# Antibody mutants against steroid Delta-isomerase

Target, steroid Delta-isomerase from Pseudomonadota: MSAQTPERLCTLFTECFGAGDLDALVALYEDQAVLLPQPGHMARGRVAIRASLAAFLAMKGSFRMSPPRVIQGDGIALLFADWTLDAVGPDGSSINLAGQTTDVARRQPDGRWLYAIDSPFGVAGIG

Starting antibody Fv, numbered sequentially along each chain: VH: QVELVQSGAEVKKPGESLKISCKGSGYDFTLSDIGWVRQAPGKGLEWMGIIYTAYSGTRYSPSFQGQVTISADKSISTAYLQWSSLKASDTAMYYCARIPGFFFFLPMLYWGQGTLVTVSS VL: DIALTQPASVSGSPGQSITISCTGTSSNIGRGNYVSWYQQHPGKAPKLMIYEVSKRPSGVSNRFSGSKSGNTASLTISGLQAEDEADYYCSSFDFSTLQRVFGGGTKLTVL

The two are predicted to dock like this:
């Protein structure tokens, strides 16, 4: 599966997450992409991003993401979306995560769109 | 059953180095972060910093940046707090705590028993 | 830094309710920040009592409740019992410093 539009990239992320498909999730990122899994913390490159995504998936939560608002330039796009992850913690307590992601997607030479920057807590998470 | 077991109490002199440990069990170590908290005698809890165990990233409170080193060895599910040169003001109880996942707003769910560090001339 | 202000002490009689306040700023409480509360008995590690403002972990009595309004979070203990005598700390994440913070702590005395 490949994203032919920036909007499709968000849909594919949600589908791959729901399927628990870590390889497919990692494939949505550029080789040198950056994921900010927590405010002030950065995962650079696919190896680090894979580790962060594995932790998200291991929660076995219900992930939802709104349709993105997109600002598209020439071969590059800003994506804004609201997301929730509803999971059960290791002691059986409910964990309800939510955020507004701010992402940069870039069109590849083959026409696919990939994440270049994934900031799941966006500007609101940085203060 | 989740446990965090810390290394034993230490009595040191100023200028000496020290590395204390926090070993986790009963969970996948790489799916939780480890925070460090200081409590000076008779005082409150102070946040020191965190290690993101999946790839050993760290973030320090400004008061502790450059004063300590936080690290981990994933192969033995152990986090460390280390000083290169102890000061008398480092006398305190040091706790490690498990933060489930990498979510900054999640609580310190399980705590180690604490390691008392005493630094005196 | 201490970014969260708590009263240094509170007291109550067995069976009464008491409330401990935790006041911060928009960056650490008021922006929808989650607040946690920890209980610490002398010589013991802290224990999580409240998370996500008002949720209780498994095994924590429903006598403990949490709430938040504006820049102030509150821990309420109803039906006060002798074993509730301890130090209590609030904690949150401060978006301006990108660090967890603790309140200064409140000593609860049960008279």

Every outcome here comes from scoring the interface of a predicted structure, so neither structures nor outcomes are measured.

## Mutant 1

Q: What do heavy-chain R59->F in CDR-H2 and F103->M in CDR-H3 do together?

A: The pair is predicted to be deleterious. In the starting baseline, heavy-chain R59 hydrogen-bonds to the target's G40 backbone, while heavy-chain F103 nestles among target F56, M59, L97 and F121. The mutant cannot be placed reliably, and either mutation could be responsible.

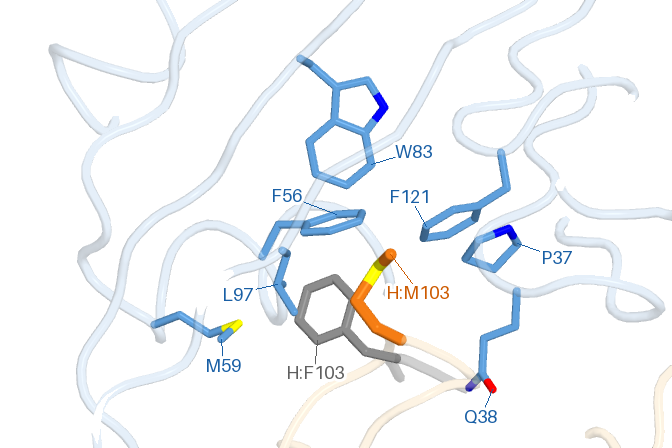
Heavy-chain F103->M overlaid on the baseline pose, with the old side chain gray, the new one orange and target residues, including F56 and F121, blue. These views use one predicted model apiece and draw its polar contacts as dashes; the description keeps to bonds found in a majority of the models.

## Mutant 2

Q: How does heavy-chain F104->G in CDR-H3 fare?

A: It is superior by the score and becomes the baseline. The ring lay against target P39 and F121, whereas glycine only grazes target Q38. Heavy-chain R59 loses its hydrogen bond, but heavy-chain F103 and F105 now reach target W83 and P39, respectively. Removing bulk may let the loop settle better.

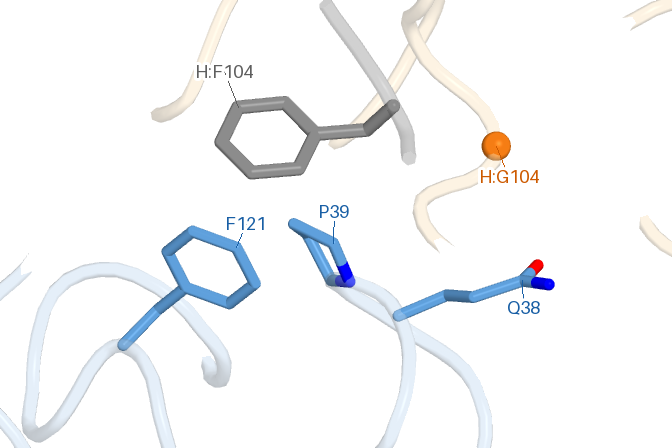
Heavy-chain F104->G beside target Q38, P39 and F121.

## Mutant 3

Q: What about heavy-chain F103->S with G104->I?

A: This mutant is far inferior by the score and has no dependable pose. Small, polar serine probably cannot fill the hydrophobic pocket around target W83, and isoleucine may bring back crowding, but the effects cannot be separated.

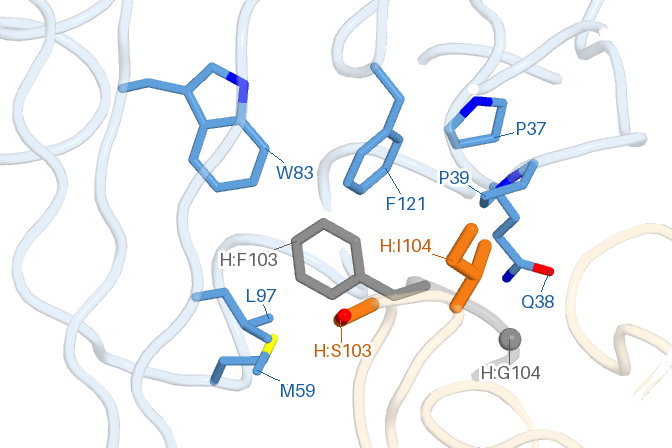
Heavy-chain F103->S and G104->I overlaid on the baseline pose, near target Q38, W83 and F121.

## Mutant 4

Q: What follows from light-chain E52->W in CDR-L2?

A: It is predicted to be strongly deleterious. Glutamate rests on target I95 and hydrogen-bonds to the target's N96 backbone. No trustworthy pose emerges for tryptophan, which is bulkier and presumably cannot replace that hydrogen-bond acceptor.

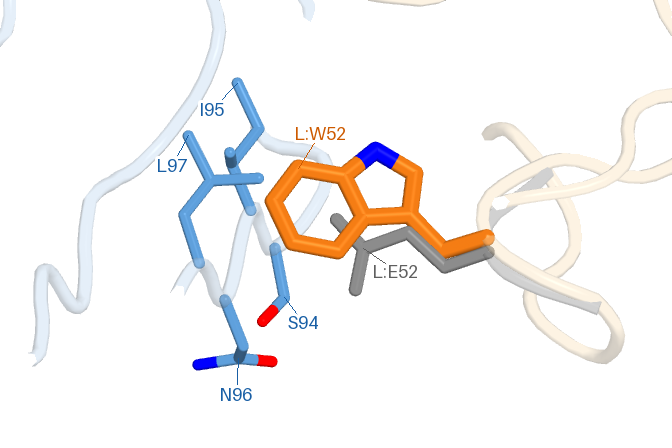
Light-chain E52->W beside target I95 and N96.

## Mutant 5

Q: What does heavy-chain G57->Q do in CDR-H2?

A: Predicted to be beneficial, it joins the baseline. Glycine hardly reaches target H41, while glutamine lies against it and forms a hydrogen bond. Heavy-chain Y55 and R59 also gain bonds to target H41 and the G40 backbone, suggesting that this patch suits a polar network.

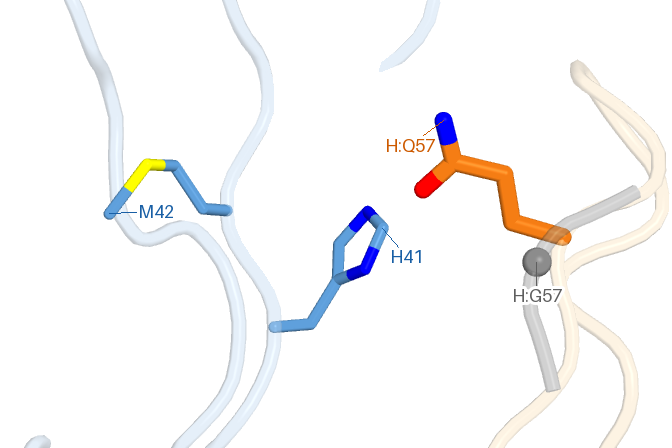
Heavy-chain G57->Q beside target H41 and M42.

## Mutant 6

Q: How does heavy-chain F102->I in CDR-H3 compare?

A: It is predicted to be neutral, and the baseline stays. Both residues contact target P37, S52 and F56 and bond through their backbone to target Q38. A branched hydrophobic side chain apparently serves as well as a ring.

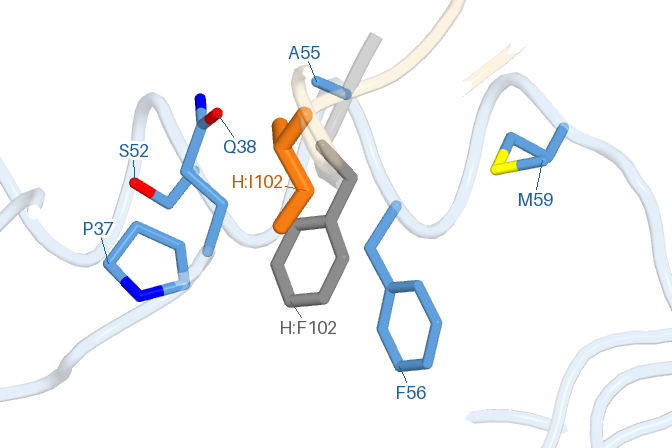
Heavy-chain F102->I among target P37, S52 and F56.

## Mutant 7

Q: What happens with light-chain K55->Y in CDR-L2?

A: By the score, it is far inferior. Lysine hydrogen-bonds to target S94 and N96, an arrangement that a rigid ring probably cannot reproduce. The mutant's own placement is uncertain.

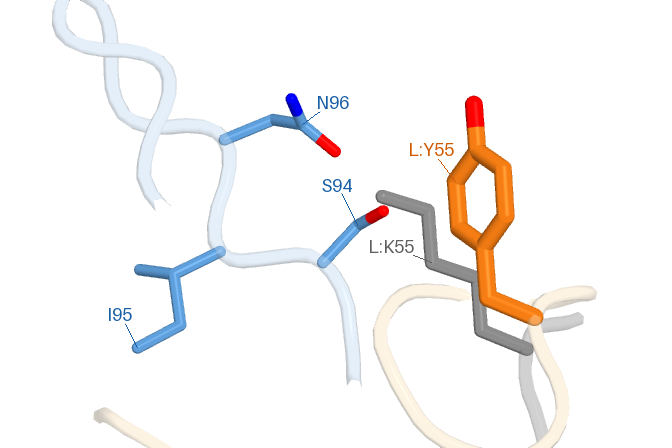
Light-chain K55->Y near target S94 and N96.

## Mutant 8

Q: What if heavy-chain Y55->D in CDR-H2 accompanies F102->I?

A: The pair is far superior by the score, and both carry forward. Aspartate keeps a hydrogen bond to target H41 while giving up tyrosine's contacts with target A51 and S52. Isoleucine now meets target A55, F56 and M59, and heavy-chain Q57 bonds to the target's M42 backbone.

Since F102->I alone is neutral, the gain likely comes from aspartate, by itself or in combination. A compact acidic group may suit the histidine better.

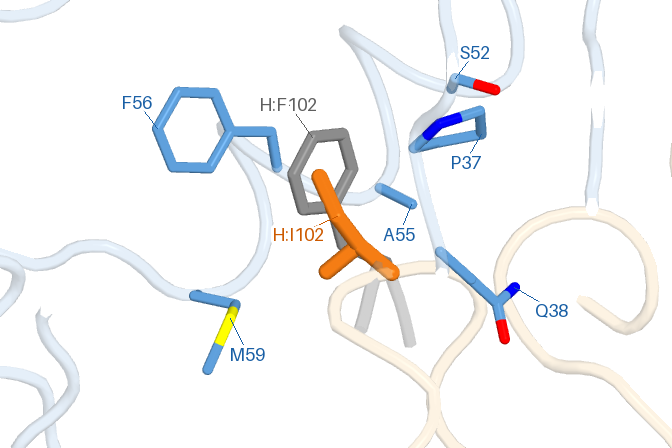
Heavy-chain F102->I among target A55, F56 and M59.

## Mutant 9

Q: What comes of heavy-chain I102->F with L109->Y, both in CDR-H3?

A: They are predicted to be beneficial and form the next baseline. Phenylalanine returns to target P37, S52 and F56. Leucine met only target D91, but tyrosine also covers target P90, as do heavy-chain R98 and P100. Aromatic rings often stack well on proline, a plausible contribution, though neither mutation is isolated here.

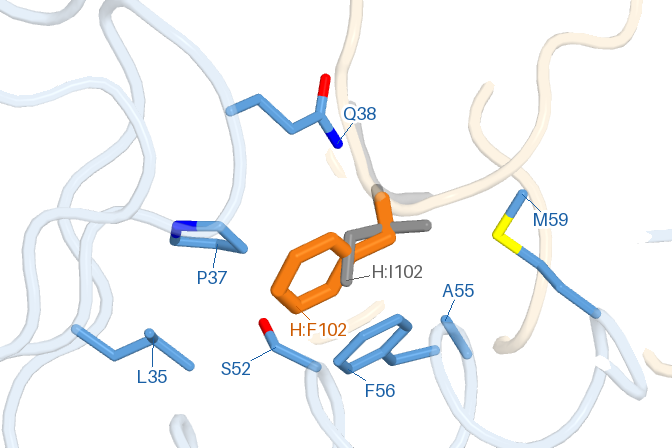
Heavy-chain I102->F among target P37, S52 and F56.

## Mutant 10

Q: How do heavy-chain F102->L and Y110->D fare in CDR-H3?

A: The result is inferior by the score. Leucine touches target S52 and A55 but leaves P37 and F56, while aspartate abandons tyrosine's contacts with target P90 and D91. Lost packing at either site could matter, as could repulsion from target D91.

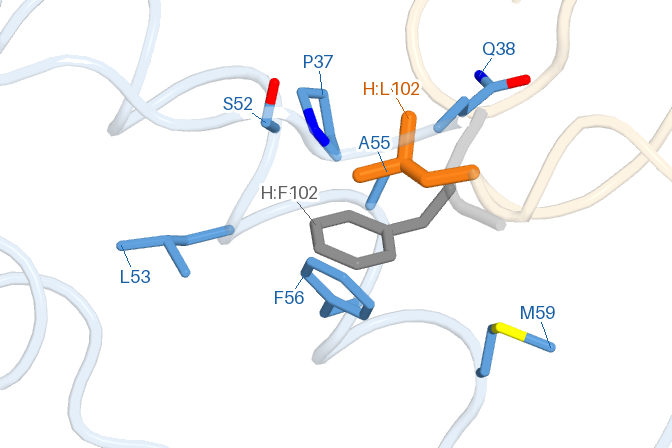
Heavy-chain F102->L near target S52, A55 and F56.

## Mutant 11

Q: And heavy-chain Y110->F alone?

A: The prediction is neutral, so tyrosine stays. Either ring lies against target P90 and D91, suggesting that the hydroxyl adds little.

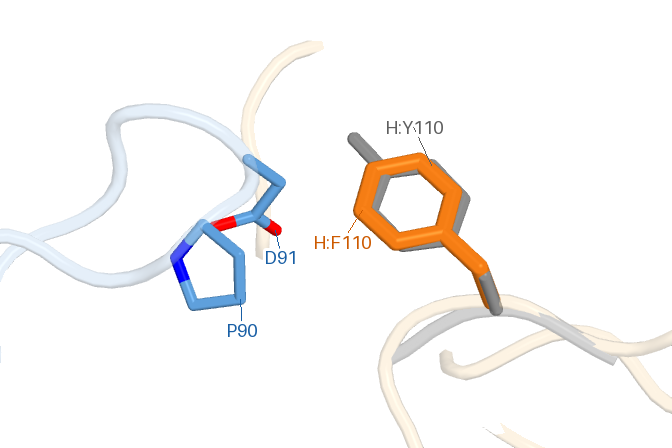
Heavy-chain Y110->F beside target P90 and D91.

## Mutant 12

Q: What does heavy-chain Q57->Y do alongside light-chain K55->T?

A: Together they are predicted to be strongly deleterious. Tyrosine trades glutamine's bond to the target's M42 backbone for one to G40. Threonine, shorter than lysine, loses the bonds to target S94 and N96. That loss echoes mutant 7, although both mutations may contribute.

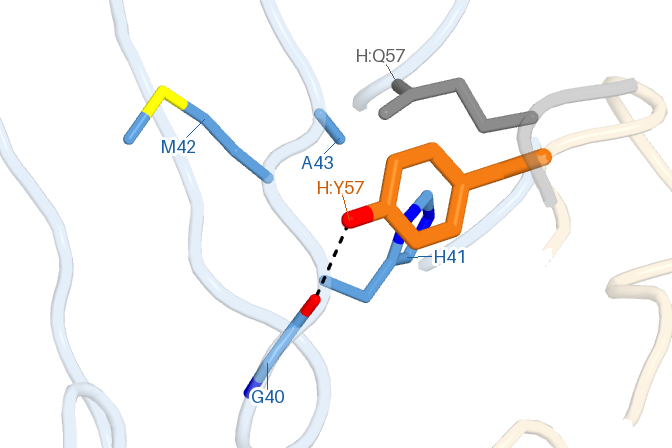
Heavy-chain Q57->Y beside target G40, H41 and M42.

## Mutant 13

Q: What about heavy-chain Q57->L with R59->L?

A: The score ranks this mutant far inferior. Heavy-chain L57 touches target H41 but loses the bond to M42, and heavy-chain L59 leaves target G40. Nonpolar side chains seem poorly matched to this stretch of backbone, though their separate effects are unknown.

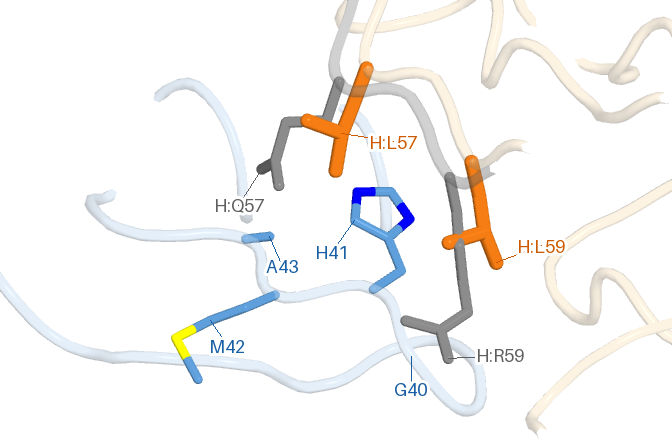
Heavy-chain Q57->L and R59->L near target G40, H41 and M42.

## Mutant 14

Q: How does light-chain F95->I in CDR-L3 compare?

A: It is predicted to be strongly deleterious. Phenylalanine spans target P39 and A124, whereas isoleucine merely brushes target A124 and G127. Hydrophobicity alone appears insufficient without the ring's reach.

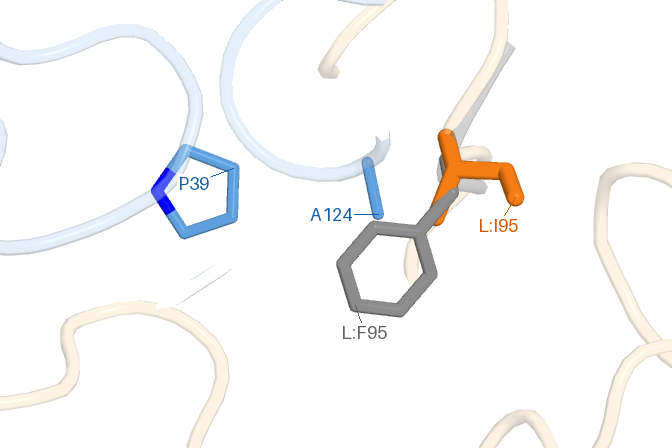
Light-chain F95->I beside target P39 and A124.

## Mutant 15

Q: What happens with heavy-chain F105->Y and L106->Y in CDR-H3?

A: The pair is inferior by the score. Contacts with target I95, L97 and F121 persist and one with P39 appears, so local packing does not explain it. Burying hydroxyls may be costly, and heavy-chain R98 and P100 also lose target P90.

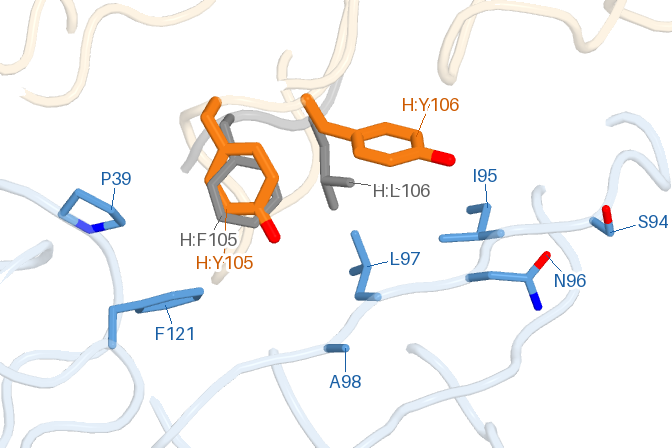
Heavy-chain F105->Y and L106->Y near target I95, L97 and F121.

## Mutant 16

Q: What does light-chain L98->S do in CDR-L3?

A: A deleterious effect is predicted. Leucine contacts target P39, G125, I126 and G127, while serine retains only P39. It is probably too small and polar to cover the target's tail.

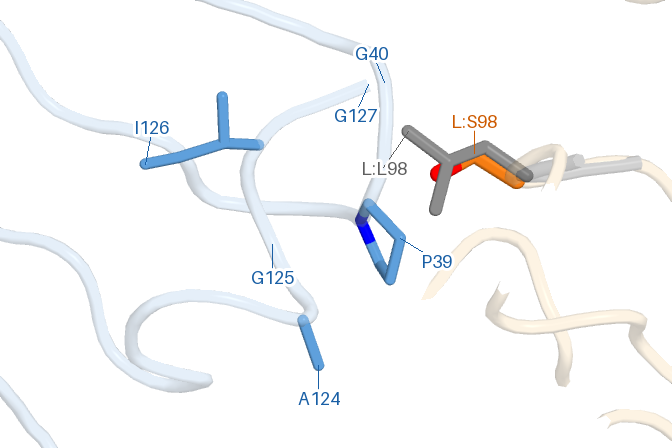
Light-chain L98->S near target P39, G125, I126 and G127.

## Mutant 17

Q: What follows from heavy-chain G101->L in CDR-H3 with light-chain F95->Y?

A: This mutant is inferior by the score. Tyrosine preserves the contacts with target P39 and A124. Leucine just skims target M59, and the backbone bonds from heavy-chain G101 and F103 to target Q38 and P37 disappear. A distorted loop is plausible, but the added hydroxyl cannot be excluded.

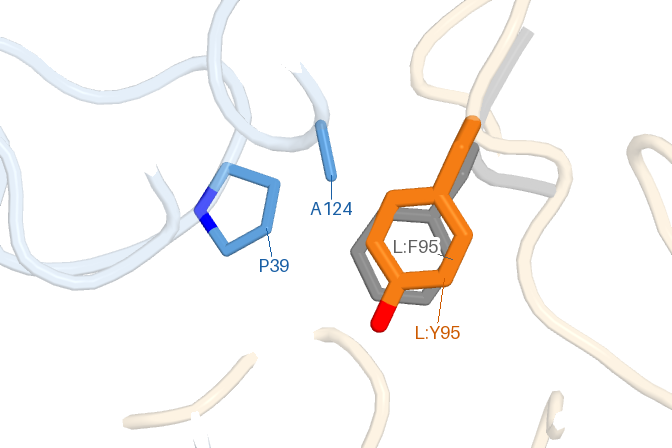
Light-chain F95->Y beside target P39 and A124.

## What this target wants from a binder

The best design is mutant 9, far superior to the start by the score and with a confidently predicted interface. It carries heavy-chain Y55->D, G57->Q, F104->G and L109->Y.

Its sequence: VH: QVELVQSGAEVKKPGESLKISCKGSGYDFTLSDIGWVRQAPGKGLEWMGIIYTADSQTRYSPSFQGQVTISADKSISTAYLQWSSLKASDTAMYYCARIPGFFGFLPMYYWGQGTLVTVSS VL: DIALTQPASVSGSPGQSITISCTGTSSNIGRGNYVSWYQQHPGKAPKLMIYEVSKRPSGVSNRFSGSKSGNTASLTISGLQAEDEADYYCSSFDFSTLQRVFGGGTKLTVL

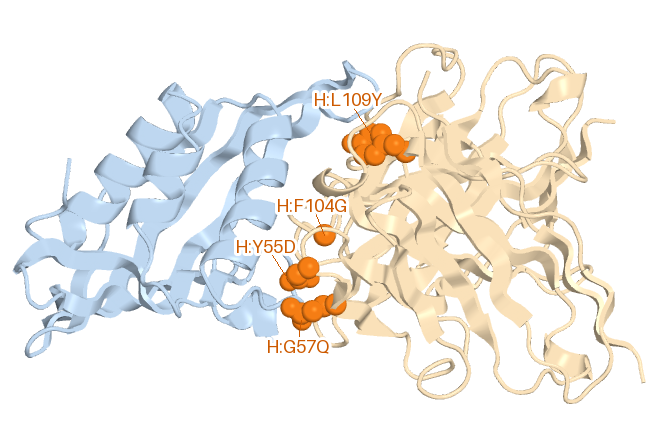
The final complex, with the target pale blue, the antibody pale orange and side chains that differ from the start as orange spheres.

The predictions favor a hydrophobic CDR-H3, with heavy-chain F103 in the pocket around target W83 and heavy-chain F105 and L106 beside target L97. Heavy-chain position 102 accepts phenylalanine or isoleucine, glycine is favored at 104 and possibly 101, and rings at 109 and 110 suit target P90 and D91.

Around this core, they favor polar side chains: heavy-chain D55, Q57 and R59 along target G40 to M42, and light-chain E52 and K55 along target S94 to N96. Light-chain F95 and L98 supply hydrophobic cover for target P39 and the tail.

They disfavor crowding the CDR-H3 glycines, shrinking the CDR-L3 contacts, and replacing the polar side chains with ones unable to make the same hydrogen bonds.